The starting nanobody lay against a largely helical face of its target, an SCP2 domain-containing protein from a Candidatus Lokiarchaeota archaeon.

Target sequence: MGILDEIKSKLDVYKKASLENEGLKEEFEDMAMLDMDFLGQIILSDANAKLWLKFKEGKIDYGEGEINNPTLTFTTNLATFKGIIFGEVEISSAHEAGDVAFDGEPEILMDFQAITSVINEFLLN

Starting nanobody: DVQLQASGGGSVQAGGSLRLSCVASQNILLLSIMGWYRQVPGSQRERVALIKLRGTKPAGSVEGRFTISRDNAKNSIYLQMNNLKPEDSAVYYCRALSSRSYWGQGTQVTVSS

The two are predicted to dock like this:
Amino acid sequence: MGILDEIKSKLDVYKKASLENEGLKEEFEDMAMLDMDFLGQIILSDANAKLWLKFKEGKIDYGEGEINNPTLTFTTNLATFKGIIFGEVEISSAHEAGDVAFDGEPEILMDFQAITSVINEFLLN
Amino acid sequence: DVQLQASGGGSVQAGGSLRLSCVASQNILLLSIMGWYRQVPGSQRERVALIKLRGTKPAGSVEGRFTISRDNAKNSIYLQMNNLKPEDSAVYYCRALSSRSYWGQGTQVTVSS
Repeated sequence: MGILDEIKSKLDVYKKASLENEGLKEEFEDMAMLDMDFLGQIILSDANAKLWLKFKEGKIDYGEGEINNPTLTFTTNLATFKGIIFGEVEISSAHEAGDVAFDGEPEILMDFQAITSVINEFLLN
Repeated sequence: DVQLQASGGGSVQAGGSLRLSCVASQNILLLSIMGWYRQVPGSQRERVALIKLRGTKPAGSVEGRFTISRDNAKNSIYLQMNNLKPEDSAVYYCRALSSRSYWGQGTQVTVSS
């Protein structure tokens, strides 16, 4: 299984958890009411591939390709993005190392990090 | 790592007020969500109120009675608790969410009839 397939498999878990895990659904409802919605474009340079990831109305969705009017764009590589969504790589550390570039409001980036950290906390327990 | 120090608990009669404080070891402008949770022995921690740079979300059971606020210059969040009831008695914990959850040690609130 390639790294891109591992990323997609993890994003499937994100999506399923956002729909089916009752504790996570409560956390995500609060986040939605705190205006933490985002629409993320992920550009994976070493795979010549694009993904999109959305948090809206307390739910995660994702897909392949370009999306219009993203609120946050990541430009990164497969290994770094995998590390981010698995909770193994901190976004700020990857940015300082030059492994990820982003475009968007800093608050949205922090919200993305908070959302992924909550998902990973729930899945590890 | 973010260290959180909660304080301001104590004993009050029903109908009274308390103000809890939580001081963070780093700039809270760099954190996403902060909030207050409470726990009685034998139960899971329950959410009391959340705050971001913009917006707050109190739990339904405390809506109208508790107010969460922040002071960025003091790296602090606060919980103003009014019209306290015996069922509000618990250990109150502050939480900061960033790359992971960080928890304070907690402060005891005891409300007598």

Numbering runs sequentially along each chain, without an antibody scheme. The binder's CDR1 and CDR2 covered the target's hydrophobic Met31, Met33, Leu34, Met36 and Met110, while CDR3 reached target Ala114, Val118 and Glu121. Binder Arg47, Lys52 and Arg95 formed salt bridges with surrounding acidic residues. All structures and effects here came from structure prediction, and binding was never measured. Each step edited the baseline, the best binder up to that point.

Step 1 was p.Leu97Met, at a CDR3 leucine resting on target Ala114 and Val118. The modelled interface deteriorated. Methionine reached the same residues, so the contacts offered no explanation, although a flexible, unbranched chain may fit this patch less firmly.

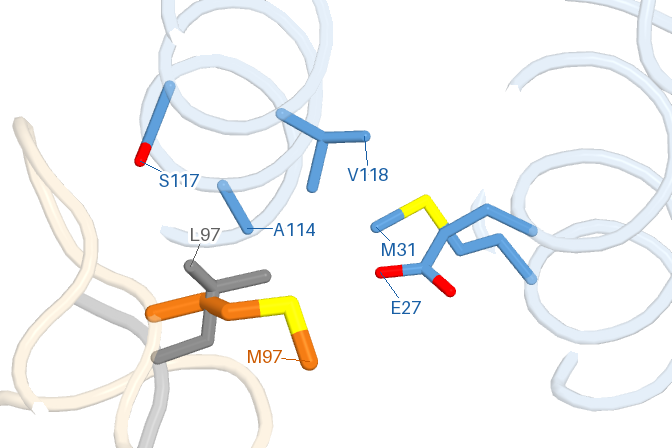
The p.Leu97Met edit near target Ala114 and Val118, with the old side chain gray, the new one orange and target residues blue. Only one of the repeated predictions is pictured each time, with dashes for its possible hydrogen bonds; only those that persist from model to model count as bonds in the text.

Step 2 combined p.Leu31Phe/p.Ile33Leu/p.Lys52His. Leu31 had no stable contact, Ile33 touched target Met31 and Met36, and Lys52 lay on target Leu34 and Met36 while pairing with Glu107 and Asp111. The modelled interface improved, and this became the baseline. Phe31 grazed target Met110, Leu33 kept Met31, and His52 retained the packing and hydrogen-bonded to Asp111. Binder Arg54 also engaged target Glu107 and the Asp35 backbone. A compact polar ring may suit this partly hydrophobic site, but the edits shared the credit.

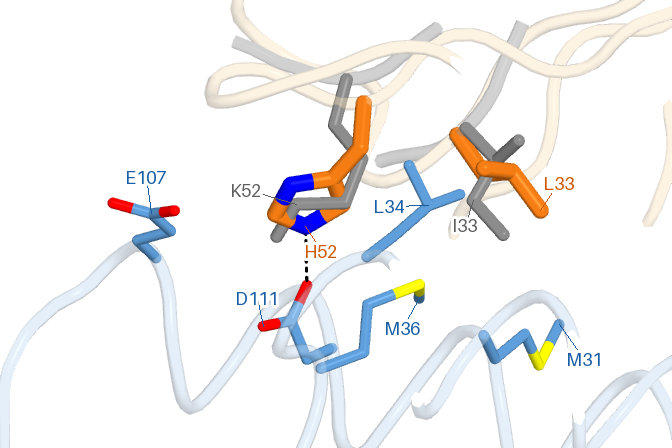
The p.Lys52His and p.Ile33Leu edits among target Met31, Leu34, Met36, Glu107 and Asp111.

In step 3, p.Lys57Ser/p.Arg100Ala replaced a CDR2 lysine that lay across target Asp30, Met33 and Leu34, salt-bridging Asp30, and a CDR3 arginine that brushed target Ser117 and Glu121. The pair was expected to hurt. Ser57 reached only Leu34, and Ala100 only grazed Ser117. Lost packing at position 57 was a plausible cause.

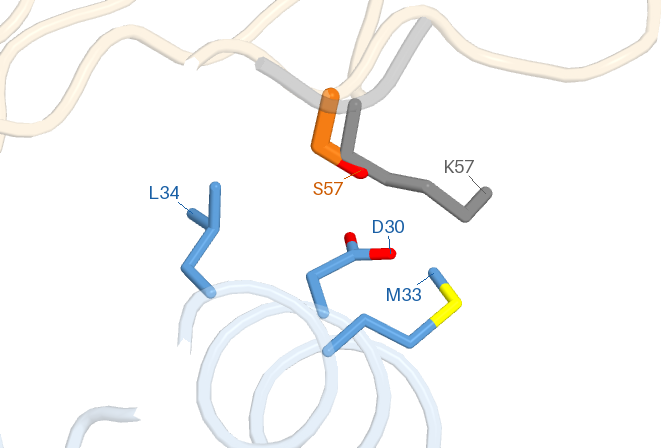
The p.Lys57Ser edit beside target Asp30, Met33 and Leu34.

Step 4, p.Ser32Gly/p.Lys57Phe, changed the same lysine and a CDR1 serine that touched target Met110 and hydrogen-bonded to Asp111. The modelled interface deteriorated sharply. Gly32 scarcely reached Met110, and Phe57 met Met33 and Leu34 but not Asp30. Glycine may have loosened the loop, and the rigid ring may have fitted poorly.

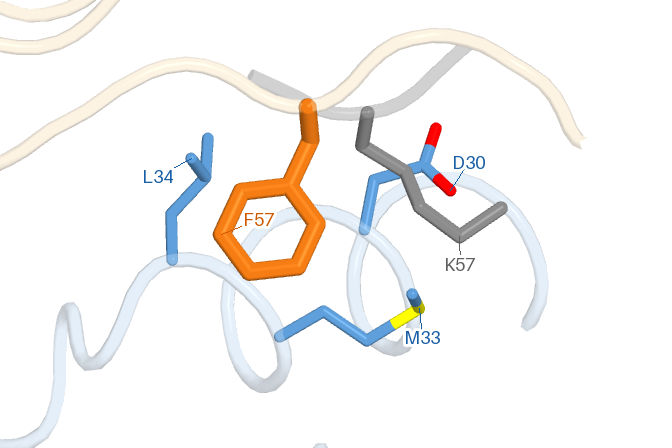
The p.Lys57Phe edit with target Asp30, Met33 and Leu34.

Step 5 introduced p.Ser32His/p.Leu50Ala/p.Ser101Asn. Ser32 bordered target Met110 and Asp111, Leu50 rested on target Asp30 and Leu34, and Ser101 hydrogen-bonded to target Glu121. Together the edits were expected to hurt considerably. The pose shifted, Ala50 made no stable contact, and binder His52 lost target Met36 and Asp111. His32 and Asn101 both kept hydrogen bonds, so crowding at position 32 or a gap at 50 seemed likelier causes.

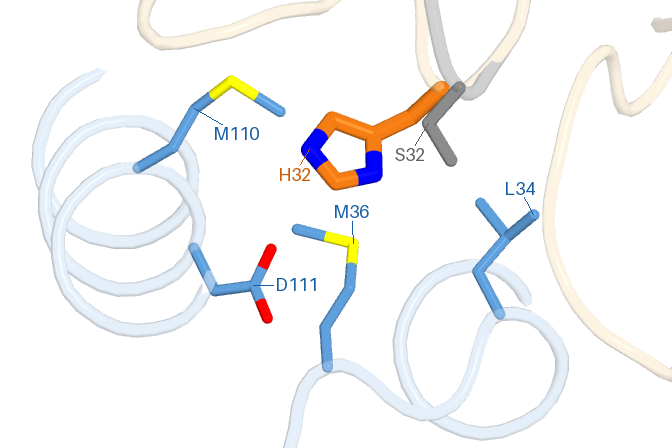
The p.Ser32His edit near target Met36, Met110 and Asp111, with the old binder overlaid on the new pose.

Step 6 applied p.Ser32Ala alone, removing the hydroxyl bonded to target Asp111. The modelled interface was essentially unchanged, and the baseline kept serine. Alanine still sat against target Met110, suggesting that a small side chain there mattered more than the hydrogen bond.

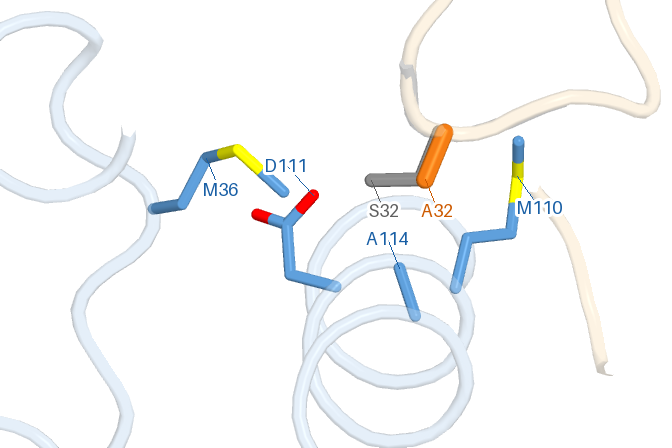
The p.Ser32Ala edit beside target Met110 and Asp111.

In step 7, p.Lys57Tyr/p.Arg95Ala altered the lysine over target Asp30, Met33 and Leu34 and a CDR3 arginine paired with target Glu27 and Glu121. A severe deterioration of the modelled interface followed. The binder could not be placed reliably, so new contacts could not be read. Losing the arginine's charge, adding a bulky ring, or both could have been responsible.

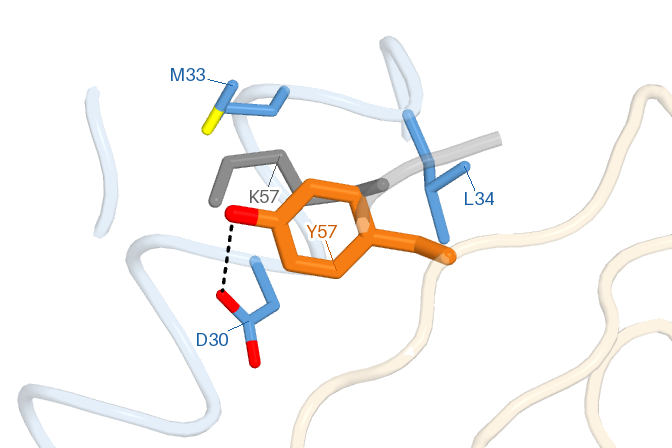
The p.Lys57Tyr edit near target Asp30, Met33 and Leu34.

Step 8 comprised p.Phe31His/p.Lys57Arg/p.Arg100Lys. Phe31 grazed target Met110, Lys57 spanned target Asp30, Met33 and Leu34, and Arg100 brushed target Ser117 and Glu121. The set was expected neither to help nor to hurt, and was not kept. Each replacement reproduced the earlier contacts, including the Asp30 salt bridge, probably because size and character changed little.

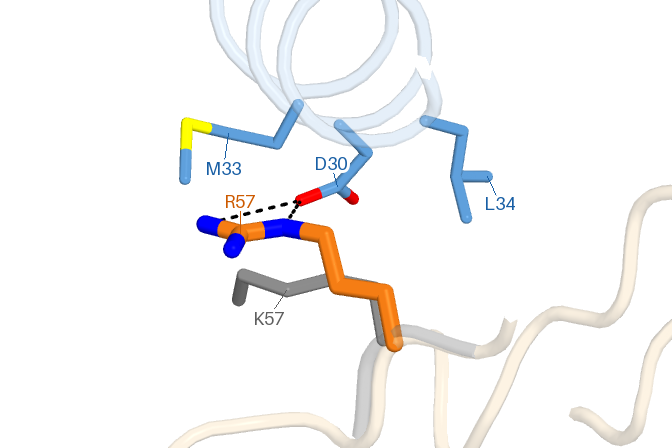
The p.Lys57Arg edit alongside target Asp30, Met33 and Leu34.

Step 9, p.His52Trp, replaced the CDR2 histidine that lay on target Leu34 and Met36 and bonded to Asp111. The modelled interface deteriorated markedly. Tryptophan added contacts with target Asp30 and Met31 but lost the Asp111 bond, and binder Ser32 left Met110 and Asp111. The larger ring apparently touched more surface at the cost of displacing its neighbours.

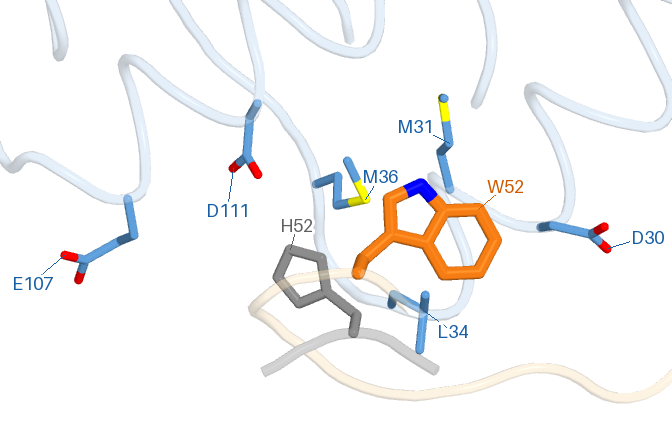
The p.His52Trp edit among target Asp30, Met31, Leu34, Met36 and Asp111.

Step 10 paired p.Arg54Asp/p.Leu97Ile. Arg54 in CDR2 engaged target Glu107 and the Asp35 backbone, and Leu97 rested on target Ala114 and Val118. These edits were expected to help, and both entered the baseline. Asp54 had no stable contact and Ile97 kept the same partners, but binder His52 gained a hydrogen bond to the target Leu34 backbone and packed against Asp111. Better seating of His52 may have outweighed the lost salt bridge, though neither edit was tested alone.

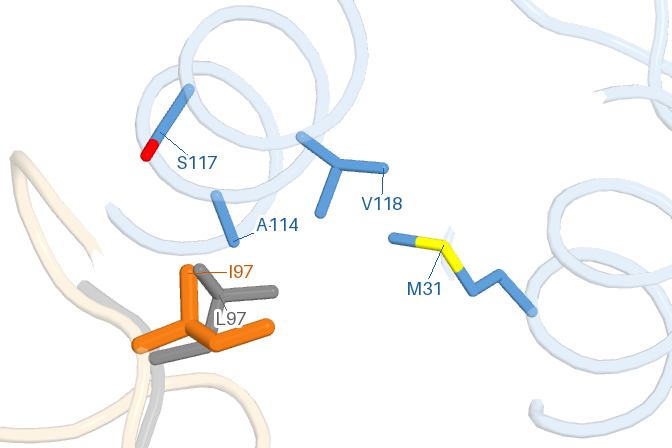
The p.Leu97Ile edit near target Ala114, Ser117 and Val118.

In step 11, p.Leu50Thr/p.Ser98Thr changed a leucine now resting on target Leu34 and a serine skimming target Gln113, Ala114 and Ser117. The modelled interface deteriorated substantially. Thr98 made a backbone hydrogen bond with Ala114, but Thr50 only grazed Asp30 and Leu34, and binder Leu33 lost target Met31. As with alanine earlier, a shorter residue at position 50 may have left the hydrophobic patch underfilled.

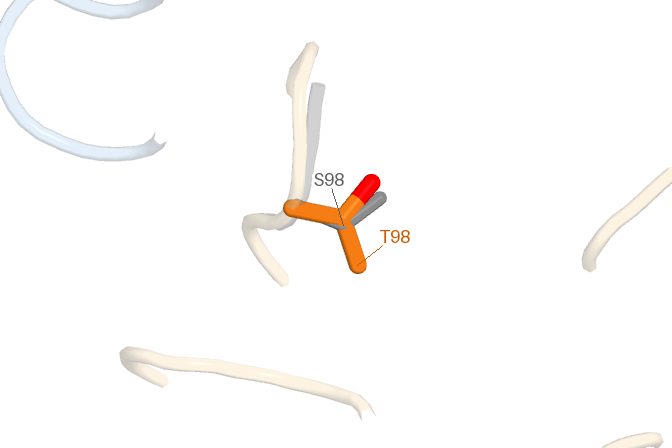
The p.Ser98Thr edit, with no target residue near enough to draw.

Step 12 was p.Lys57Leu, at the lysine that covered target Met33 and Leu34 and salt-bridged Asp30. The modelled interface improved, and leucine joined the baseline. It packed against all the same residues without the salt bridge, and binder Leu50 regained contact with Asp30. The site therefore appeared to value nonpolar coverage over charge.

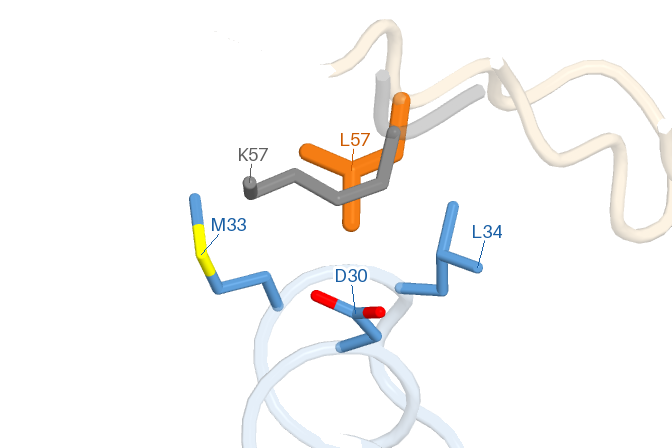
The p.Lys57Leu edit against target Asp30, Met33 and Leu34.

Step 13, p.Arg95Asn, replaced the arginine paired with target Glu27. This was expected to hurt badly. Asn95 made no stable contact, and binder His52 lost its bond to the target Leu34 backbone. Short and neutral, asparagine presumably could neither reach the glutamate nor offset its charge, which also fitted the earlier result involving alanine.

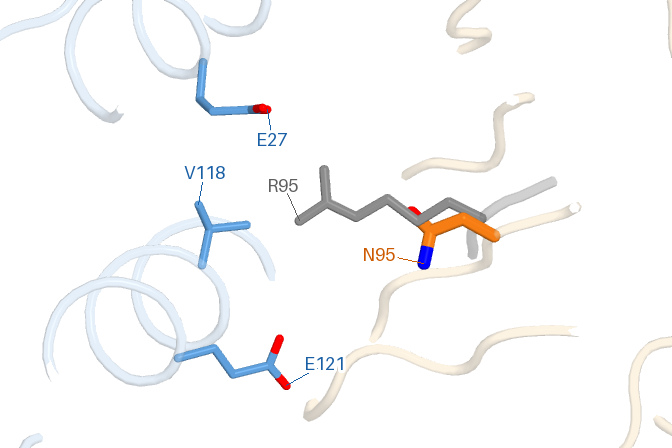
The p.Arg95Asn edit near target Glu27, Val118 and Glu121.

Step 14 made p.Leu29Gln, at a CDR1 leucine with only slight contact to target Met110. The modelled interface deteriorated steeply. Glutamine grazed Met110 just as lightly, but binder Leu33 lost target Met36, and binder His52 lost its Leu34 backbone bond and Asp111 packing. The effect seemed indirect, with leucine perhaps supporting the shape of the loop.

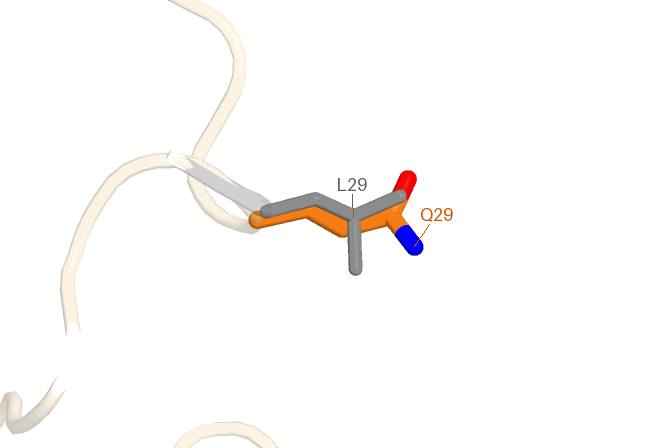
The p.Leu29Gln edit, with no target residue within drawing range.

In step 15, p.Ser101Asn appeared on its own, at the CDR3 serine whose backbone and side chain bonded to target Glu121. The modelled interface held steady, and serine stayed. Asn101 hydrogen-bonded to target Ser117 and Glu121, so another small polar residue could apparently serve. This made it an unlikely main cause of the step 5 result.

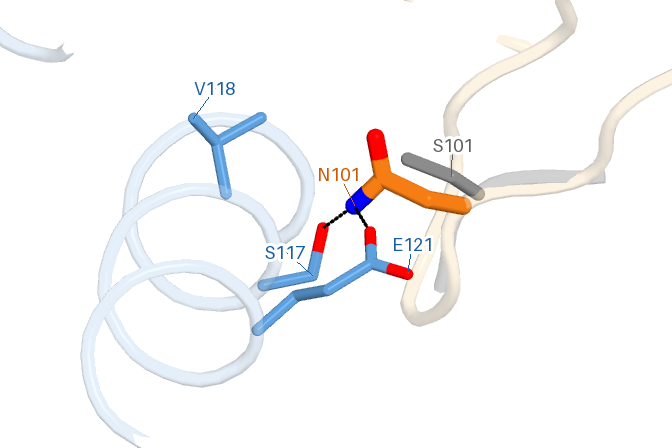
The p.Ser101Asn edit beside target Ser117, Val118 and Glu121.

Step 16 combined p.His52Lys/p.Ser98Asn. His52 touched target Leu34, Met36 and Asp111, bonding to Asp111 and the Leu34 backbone, while Ser98 skimmed target Gln113, Ala114 and Ser117. The combination was expected to hurt greatly. Asn98 remained peripheral. Lys52 salt-bridged target Glu107 and Asp111 but lacked the backbone bond, binder Asp54 came near the like-charged Glu107, and binder Leu57 lost target Asp30 and Met33. The new ion pairs probably came at the expense of CDR2's fit.

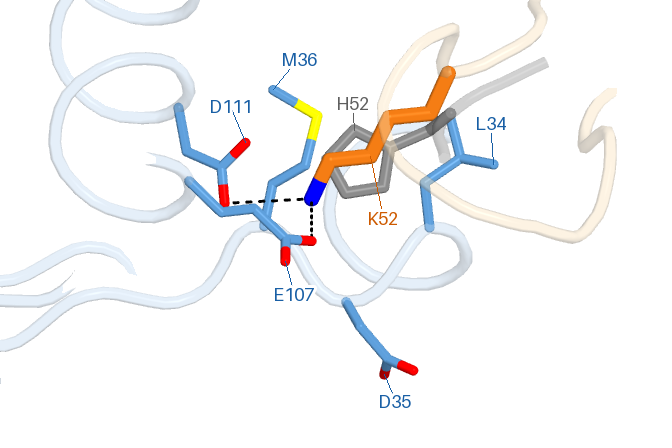
The p.His52Lys edit among target Leu34, Met36, Glu107 and Asp111.

Step 17, p.Ser101Arg, changed the serine bonded to target Glu121. The result was a large deterioration in the modelled interface. The pose shifted, with Arg101 instead salt-bridging target Glu26, Glu27 and Asp30, and binder His52 losing the Leu34 backbone bond. That acidic cluster may have drawn the long, charged side chain away from the original site.

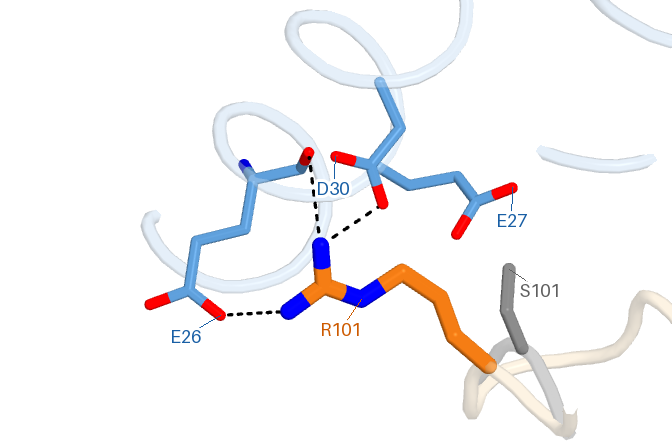
The p.Ser101Arg edit with target Glu26, Glu27 and Asp30, the old binder overlaid on the new pose.

Step 18 tested p.Leu57Phe, at the leucine covering target Asp30, Met33 and Leu34. The edit was expected to hurt. Phenylalanine kept the same partners, so the contacts did not account for the loss. A flat ring may fit less well than an aliphatic chain, in line with the earlier aromatic variants.

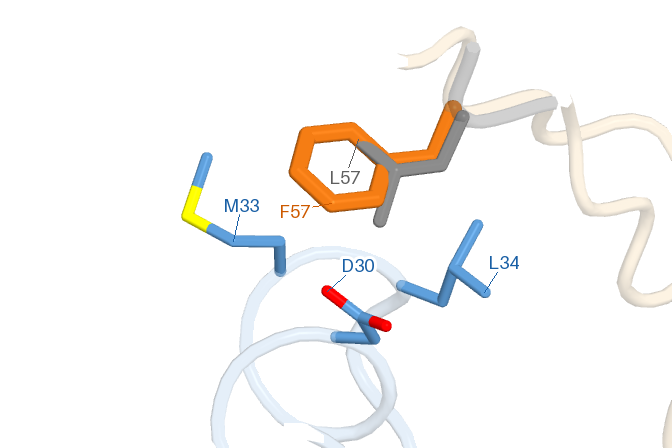
The p.Leu57Phe edit over target Asp30, Met33 and Leu34.

The best design was the baseline from step 12, carrying p.Leu31Phe/p.Ile33Leu/p.Lys52His/p.Arg54Asp/p.Lys57Leu/p.Leu97Ile. Its modelled interface was confidently predicted and much improved over the start.

Final nanobody: DVQLQASGGGSVQAGGSLRLSCVASQNILLFSLMGWYRQVPGSQRERVALIHLDGTLPAGSVEGRFTISRDNAKNSIYLQMNNLKPEDSAVYYCRAISSRSYWGQGTQVTVSS

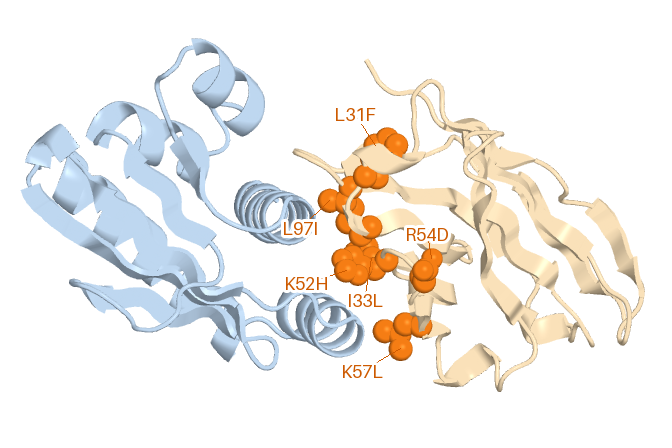
The final complex, with the target pale blue, the binder pale orange and side chains that differ from the start as orange spheres.

Overall, the predictions favored aliphatic side chains over the target's hydrophobic patches: binder Leu57 and Leu50 on target Met33 and Leu34, binder Leu33 on target Met31 and Met36, and binder Ile97 on target Ala114 and Val118. Of these edits, only Leu57 showed a benefit in isolation. The favored polar anchors were binder His52 at target Asp111 and the Leu34 backbone, binder Arg95 at target Glu27, and a small polar residue at binder position 101 facing target Glu121. Binder Arg47 and Ser99, never edited, held target Asp30 and Glu90 respectively. Serine or alanine suited binder position 32, and binder Leu29 appeared worth keeping despite its slight contact.

The predictions disfavored aromatic rings at binder position 57, tryptophan at 52, methionine at 97, arginine at 101, glutamine at 29 and loss of Arg95. In combined edits, they also argued against short residues at 50 or 57 and lysine at 52. Although the target surface was acidic, the models favored close fit and a well-placed charge over additional salt bridges.